# Mutating a minibinder against an ASCH domain-containing protein

The target is an ASCH domain-containing protein from Actinomycetes.

Target sequence: MELGSPGEMRAELNGLVLAGTKRATAGLFSDYEEDGEAIEQPGEVMVLVDDDLAEVGRIVITGFEVVPFDQVTDEFARSEGEGFADHAAWAVAHRRFWESYGLVITGETLISCTSFRLANG

Starting binder: MTRRERIEEQLAALDRKQRKAERFRNRFARAIANGGGIVPLATLRYNYEEYVKFLETIERKKERLRAAIA

This is the structural model for those sequences.
Amino acid sequence: MELGSPGEMRAELNGLVLAGTKRATAGLFSDYEEDGEAIEQPGEVMVLVDDDLAEVGRIVITGFEVVPFDQVTDEFARSEGEGFADHAAWAVAHRRFWESYGLVITGETLISCTSFRLANG
Amino acid sequence: MTRRERIEEQLAALDRKQRKAERFRNRFARAIANGGGIVPLATLRYNYEEYVKFLETIERKKERLRAAIA
């Protein structure tokens, strides 16, 4: 699993997961459709990687949901462990992030909400 | 599973990662060509360059794996 963009963002997000602070990640469901990626299943073990594709940790998937951008919950926002107190803070940050990719984000944009925990290591 | 089969599975996984990373690089390239927007041009160029470097890493790993089963 590649978190965020390569570089400093990925290193920071990986660090939050390894500290046990980050327990979820949000993505665009359109990316699953365009890539033909399999949806993560609860119980699935996934490897976190750095920019050299080297393993930095392992996670166990605990949940997966697809929801409209405006319906991402306060609980999910907090579970990302990135300092979002609620949906509003989450939405400001994620709209800015995805717009940095040149995308248009609306309240109906489908978000993949993936929850996980660190695997025992 | 044989060594060759493991390497072929790794190559397939790298192909999927590569296709995804190429889409993201291309998104940043289009945003740069359009002169940016809410996000500063310097941020768009940083992200573009990081994806270019990541794609080079993926291709080098694919080349090494291909050589291992040639």

Every structure and binding outcome here is a computed prediction; nothing has been measured.

## N47T/Y51L

On the binder's second helix, N47 grazes target S5, while Y51 rests on target S5 and P6. If the binder takes on N47T/Y51L, its engagement with the target is expected to weaken. T47 still only grazes S5, and L51 keeps P6 but loses S5. Leucine may cover less of this loop, though the pair cannot assign blame. The starting binder remains the working design.

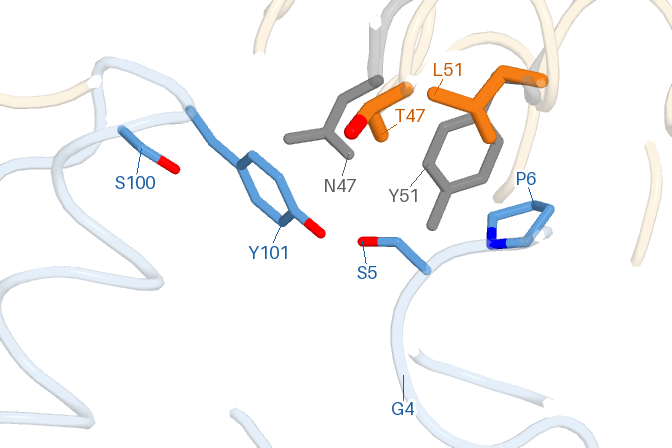
Y51L and N47T near target S5, P6 and Y101, with old side chains in gray, new ones in orange and target residues in blue. In every panel, a dashed line is a polar contact in that particular model; the description keeps to bonds found in a majority of the models.

## K17E/F28L

On the binder's first helix, K17 forms a salt bridge with target E2, and F28 leans on target Y101. The predicted change for K17E/F28L is a decrease in binding. The mutant cannot be placed reliably, so its contacts are unknown. Charge repulsion at E2 and a lost aromatic partner for Y101 are both plausible causes. Neither mutation is kept.

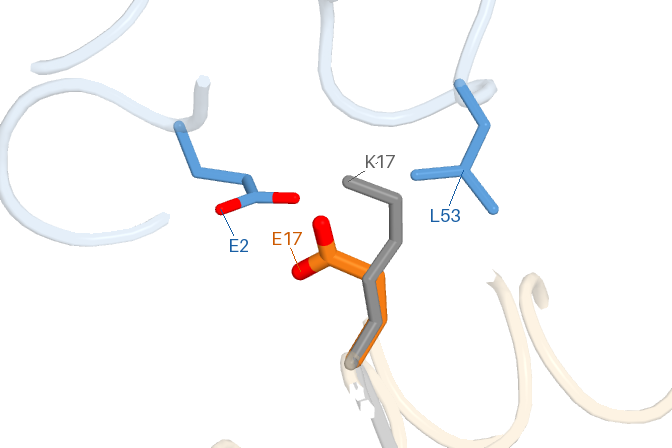
K17E beside target E2 and L53.

## K20R

Binder K20, in the first helix, touches target D35 and pairs with target E37. The K20R mutant's predicted affinity is about the same. Arginine stays against D35 and moves the salt bridge there, suggesting that this acidic patch accepts either positive side chain. The working design retains lysine.

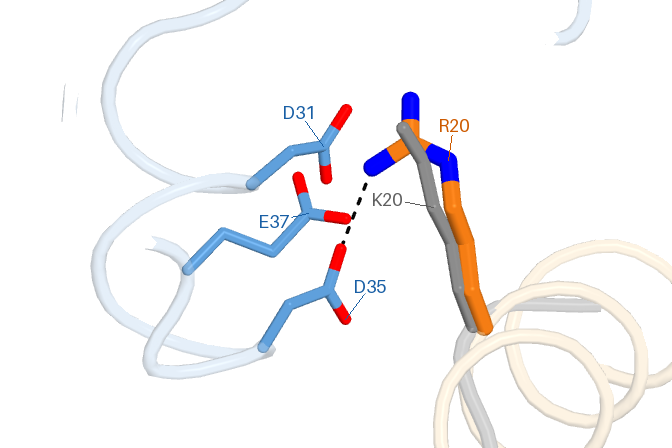
K20R with target D31, D35 and E37.

## L14E/F54Y

Binder L14, in the first helix, brushes target L53, while F54, in the second, sits against target P6, D51 and L53. L14E/F54Y yields a looser binder in the prediction. No dependable binding geometry emerges. A charge in place of leucine could disturb the binder's own packing, or the added hydroxyl could fit poorly; this mutant cannot distinguish them and is set aside.

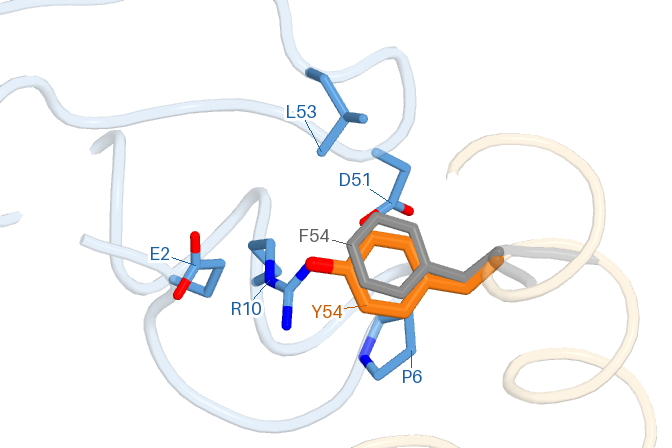
F54Y among target E2, P6, R10, D51 and L53.

## K17Q/Y51F

These mutations alter the binder's salt bridge to target E2 and its ring against target S5 and P6. Here K17Q/Y51F lowers predicted binding. Q17 reaches E2 with only a neutral hydrogen bond, and F51 keeps the ring contacts without the hydroxyl. Binder K20 also leaves target D35, while F54 gains target R10. Losing the charge or the hydroxyl could be responsible, and both mutations are dropped.

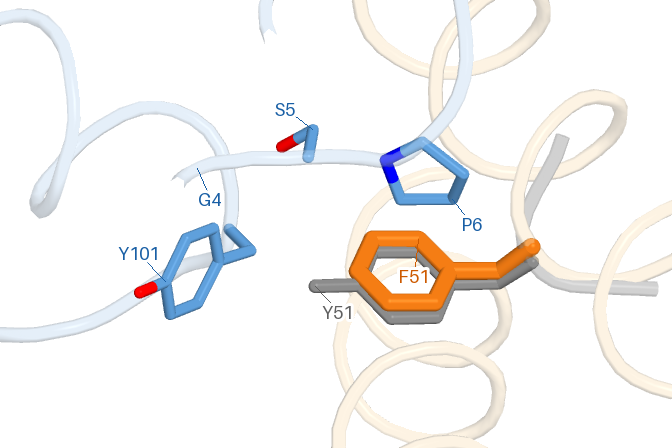
Y51F with target G4, S5, P6 and Y101.

## Y51L

Binder Y51, lying across target S5 and P6, now changes alone. Y51L appears to impair modelled binding. Leucine again holds P6 and loses S5, so this mutation is costly even without N47T. The broad tyrosine probably covers the loop better than a short, branched side chain can, and it stays.

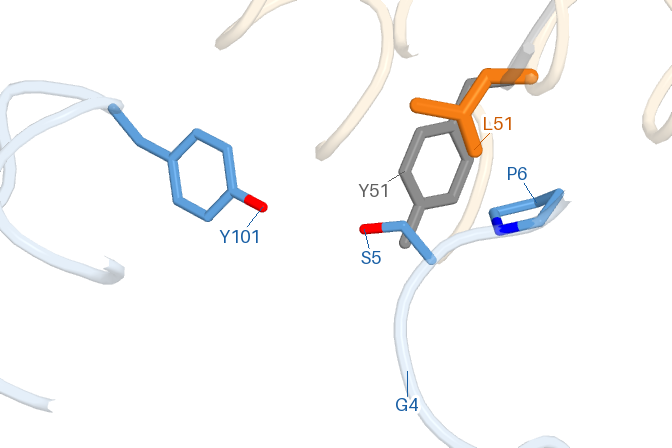
Y51L with target G4, S5, P6 and Y101.

## F24A/T57I

Binder F24, in the first helix, contacts target D31 and Y101; T57, in the second, contacts target D52. With F24A/T57I, engagement is expected to be preserved. A24 retains only Y101, while I57 adds target L53. Binder K20 shifts its salt bridge to D31, R27 loses its own there, and Y51 gains Y101. A hydrophobic gain at 57 may offset a loss at 24, or both may matter little. The working design is unchanged.

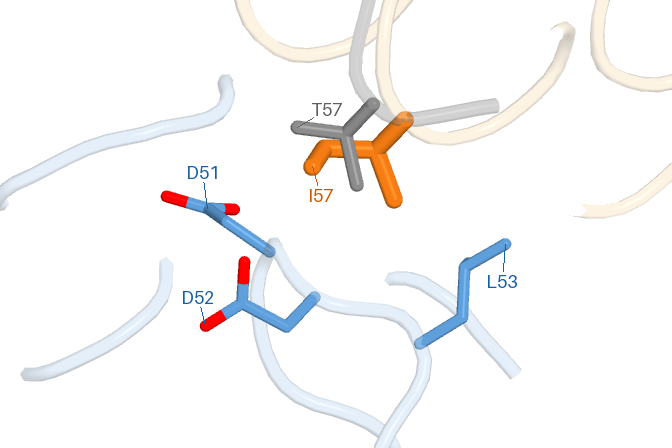
T57I beside target D51, D52 and L53.

## R23H/A31L

In the binder's first helix, R23 forms salt bridges with target D31, E34 and D35, while A31 makes no lasting contact. The computed effect of R23H/A31L is a decrease in binding. H23 disengages, and L31 only skims target Y101 and G102. Binder R27 also loses its bridge to D31, and Y51 trades target S5 for Y101. Shorter, mostly neutral histidine probably suits the acidic cluster poorly, though L31 may contribute. Neither is retained.

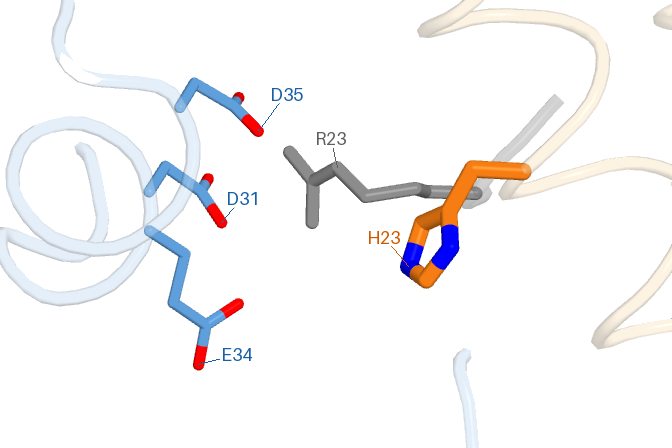
R23H with target D31, E34 and D35.

## K17R

Binder K17, the salt-bridge partner of target E2, now changes alone. The K17R mutant's predicted affinity increases. Arginine preserves the bridge and also reaches target L53. Its broad guanidinium group probably offers more contact while keeping the positive charge that the glutamate and glutamine mutants lacked. K17R enters the working design.

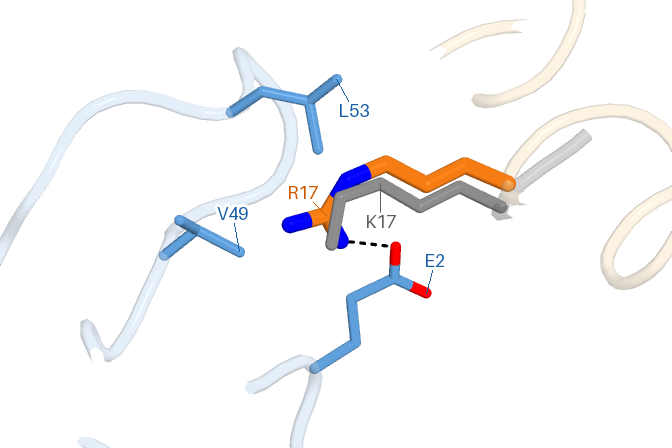
K17R with target E2, V49 and L53.

## F24Y/T57V

Binder F24 still lies against target D31 and Y101, and T57 against target D52. F24Y/T57V yields a binder predicted to be tighter. Y24 adds a hydrogen bond to D31, and V57 adds nonpolar contact with target L53. Meanwhile binder R17 leaves L53, and K20 moves from target D35 and E37 toward D31. Either mutation could supply the gain, and both are carried forward.

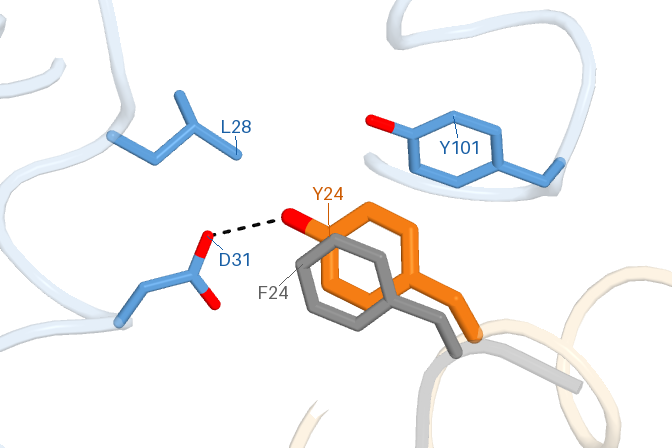
F24Y with target L28, D31 and Y101.

## Y24A/Y46F

Binder Y24 hydrogen-bonds to target D31 and touches Y101, while Y46, in the second helix, hydrogen-bonds to the backbone of target E8. Here Y24A/Y46F sharply lowers predicted binding. The complex has no trustworthy arrangement to inspect. Alanine at 24 was tolerated alongside T57I, which casts suspicion on the missing hydroxyl at 46, although the background differs. The working design stands.

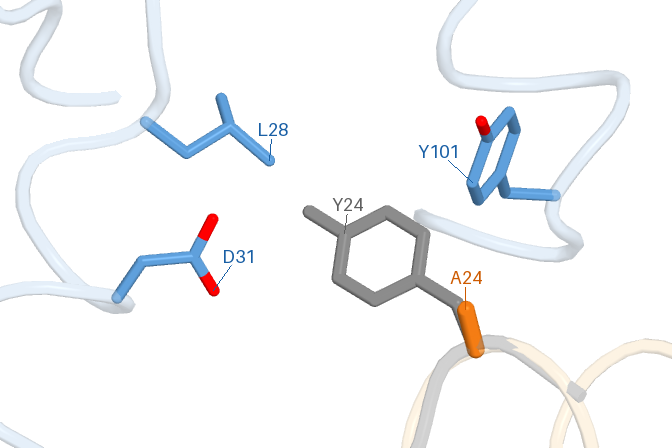
Y24A with target L28, D31 and Y101.

## Y24M

This mutation replaces only the binder tyrosine that contacts target D31 and Y101. Y24M appears to improve computed binding. Methionine keeps Y101 but gives up D31 entirely, while binder R17 regains target L53 and K20 leaves D31. The hydrogen bond is evidently dispensable. A flexible nonpolar chain may settle better against Y101, though the contacts alone do not explain the gain. M24 joins the working design.

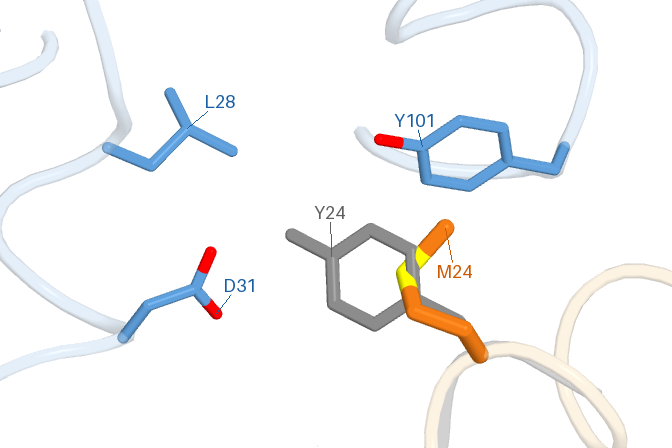
Y24M with target L28, D31 and Y101.

## V57H

Binder V57 nestles against target D52 and L53. If the binder takes on V57H, its engagement is expected to be severely impaired. Histidine loses L53 and only brushes target D51 and D52. Since threonine, isoleucine and valine all maintain contact here, the likely problem is a bulky polar ring where a compact branched side chain fits. Valine stays.

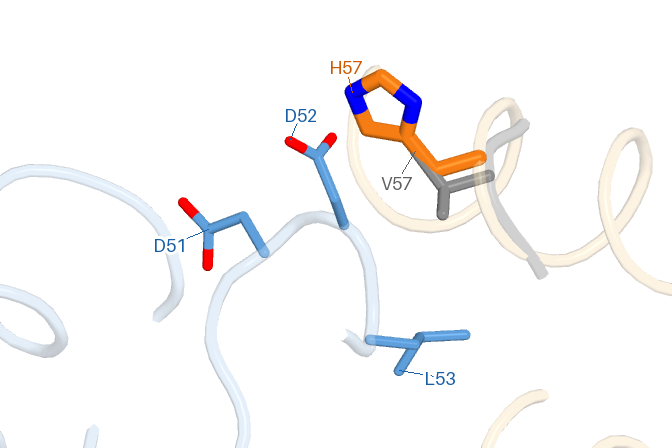
V57H beside target D51, D52 and L53.

## M24V/F54E

Binder M24 touches target Y101, and F54 now contacts target E2, P6, D51 and L53. The predicted change for M24V/F54E is a large decrease in binding. The mutant finds no convincing placement. Glutamate removes a ring and brings negative charge near E2 and D51, making it the likelier culprit, but valine's poor helix propensity could also matter. Both are discarded.

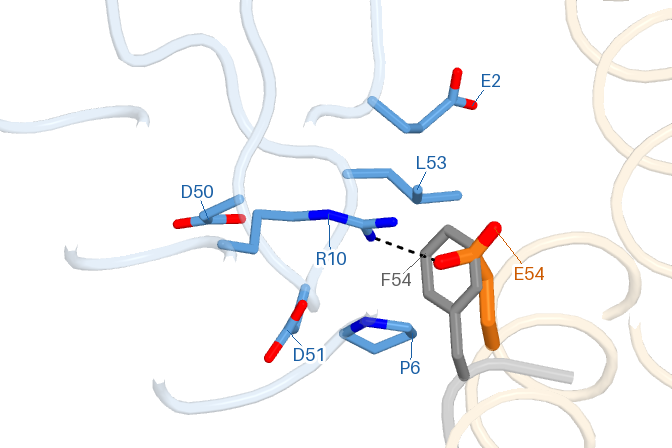
F54E among target E2, P6, R10, D50, D51 and L53.

## Q10E/F54Y

Binder Q10, in the first helix, has no persistent target contact, while F54 sits among target E2, P6, D51 and L53. The Q10E/F54Y mutant's predicted affinity increases. Binder E10 stays clear of the target, but Y54 keeps the ring contacts and hydrogen-bonds to target E2 and R10. Binder R19 gains a hydrogen bond to the target's D35 backbone, K20 bridges to D31, and R17 leaves L53.

The hydroxyl is the natural explanation, although Q10E is not tested separately. The earlier loss with L14E/F54Y may therefore reflect L14E or the different background. Q10E and F54Y both enter the working design.

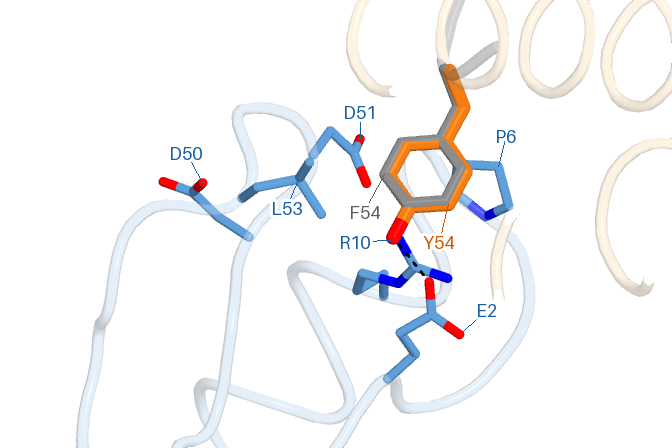
F54Y among target E2, P6, R10, D50, D51 and L53.

## E50Q

Binder E50, in the second helix, lies on target P6 and G7, near the like charge of target D51. E50Q yields a binder predicted to be roughly equivalent to the working design. Glutamine keeps both loop contacts and removes the charge, while binder K20 loosens its contact with target D31. The repulsion apparently costs little, and E50 remains.

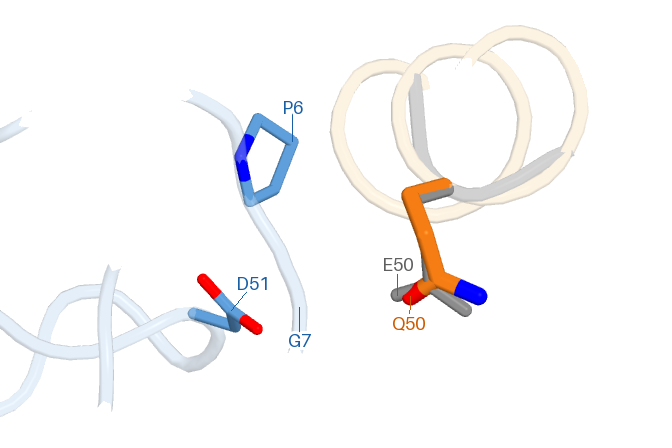
E50Q with target P6, G7 and D51.

## Y46F

Binder Y46 rests against target E8 and hydrogen-bonds to its backbone. Here Y46F greatly lowers predicted binding. Phenylalanine makes no lasting target contact; binder E50 also loses target G7 and K20 loses D31, although R23 gains a bridge to E34. Only a hydroxyl has been removed, so its backbone hydrogen bond probably anchors this part of the helix. That could also account for the Y24A/Y46F result. Tyrosine is retained.

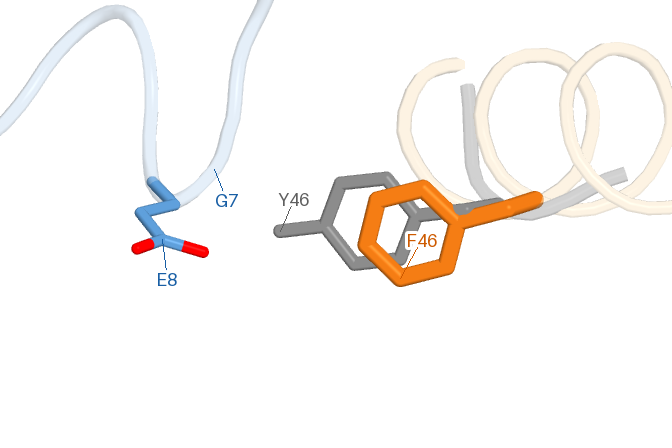
Y46F beside target G7 and E8.

## N47D

Binder N47 makes only glancing contact with target S5. N47D appears to leave modelled binding about the same. Aspartate loses even that contact, suggesting that this position contributes little. The working design keeps asparagine.

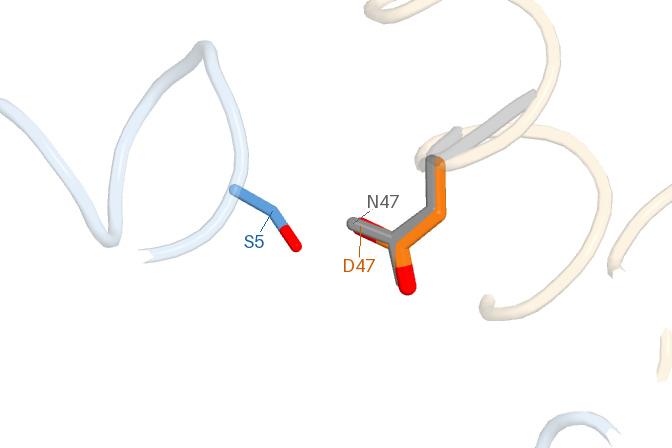
N47D near target S5.

## E63A

Binder E63, in the second helix, does not consistently touch the target. With E63A, engagement is expected to be preserved. Alanine makes no contact either, as expected away from the interface, and binder K20 again eases off target D31 without apparent cost. The mutation is not adopted.

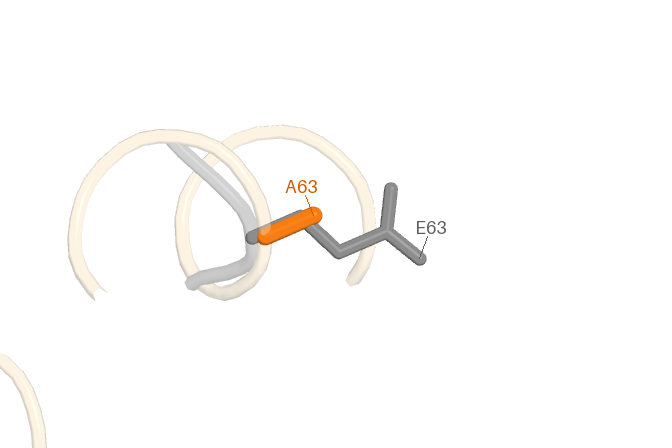
E63A, with no target residue close enough to be drawn.

## What this target wants from a binder

The best design carries Q10E/K17R/F24M/F54Y/T57V. It is predicted to bind far better than the starting binder, with a confidently modelled interface.

Final binder: MTRRERIEEELAALDRRQRKAERMRNRFARAIANGGGIVPLATLRYNYEEYVKYLEVIERKKERLRAAIA

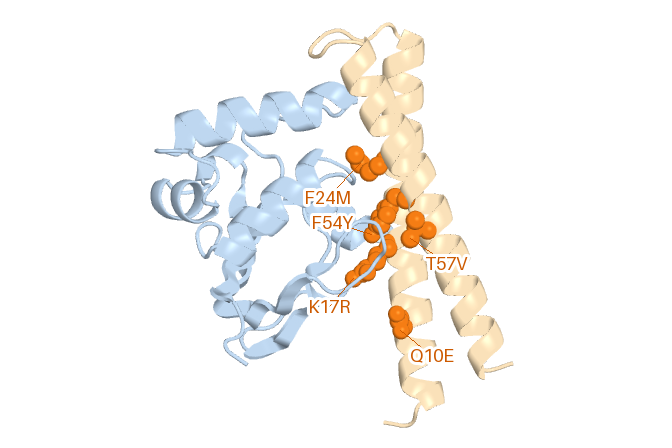
The final complex, with the target in pale blue, the binder in pale orange and side chains that differ from the start as orange spheres.

Along the binder's second helix, the predictions favor tyrosines facing the target's N-terminal region. Y46 hydrogen-bonds to the E8 backbone and has the clearest case for needing its hydroxyl. Y51 covers S5 and P6, hydrogen-bonding to S5 in the final model, and Y54 sits against P6 and L53 while bonding to E2 and R10. Binder position 57 suits a compact, branched side chain such as valine against target D52 and L53.

Along the first helix, the predictions favor positive charge: arginine at 17 for target E2, lysine or arginine at 20, and arginine at 23 for the acidic patch around D31, E34 and D35. Methionine is favored over tyrosine at 24, joining binder R27 and F28 against target Y101. Binder loop residues I38 and V39 contact target S100 but are untested, while positions 47, 50 and 63 tolerate the single mutations tried.

The clearest predicted liabilities are phenylalanine at 46, histidine at 57 and leucine at 51. Removing the positive charge at 17 or 23, or placing glutamate at 14 or 54, also looks unfavorable, though that evidence comes only from double mutants.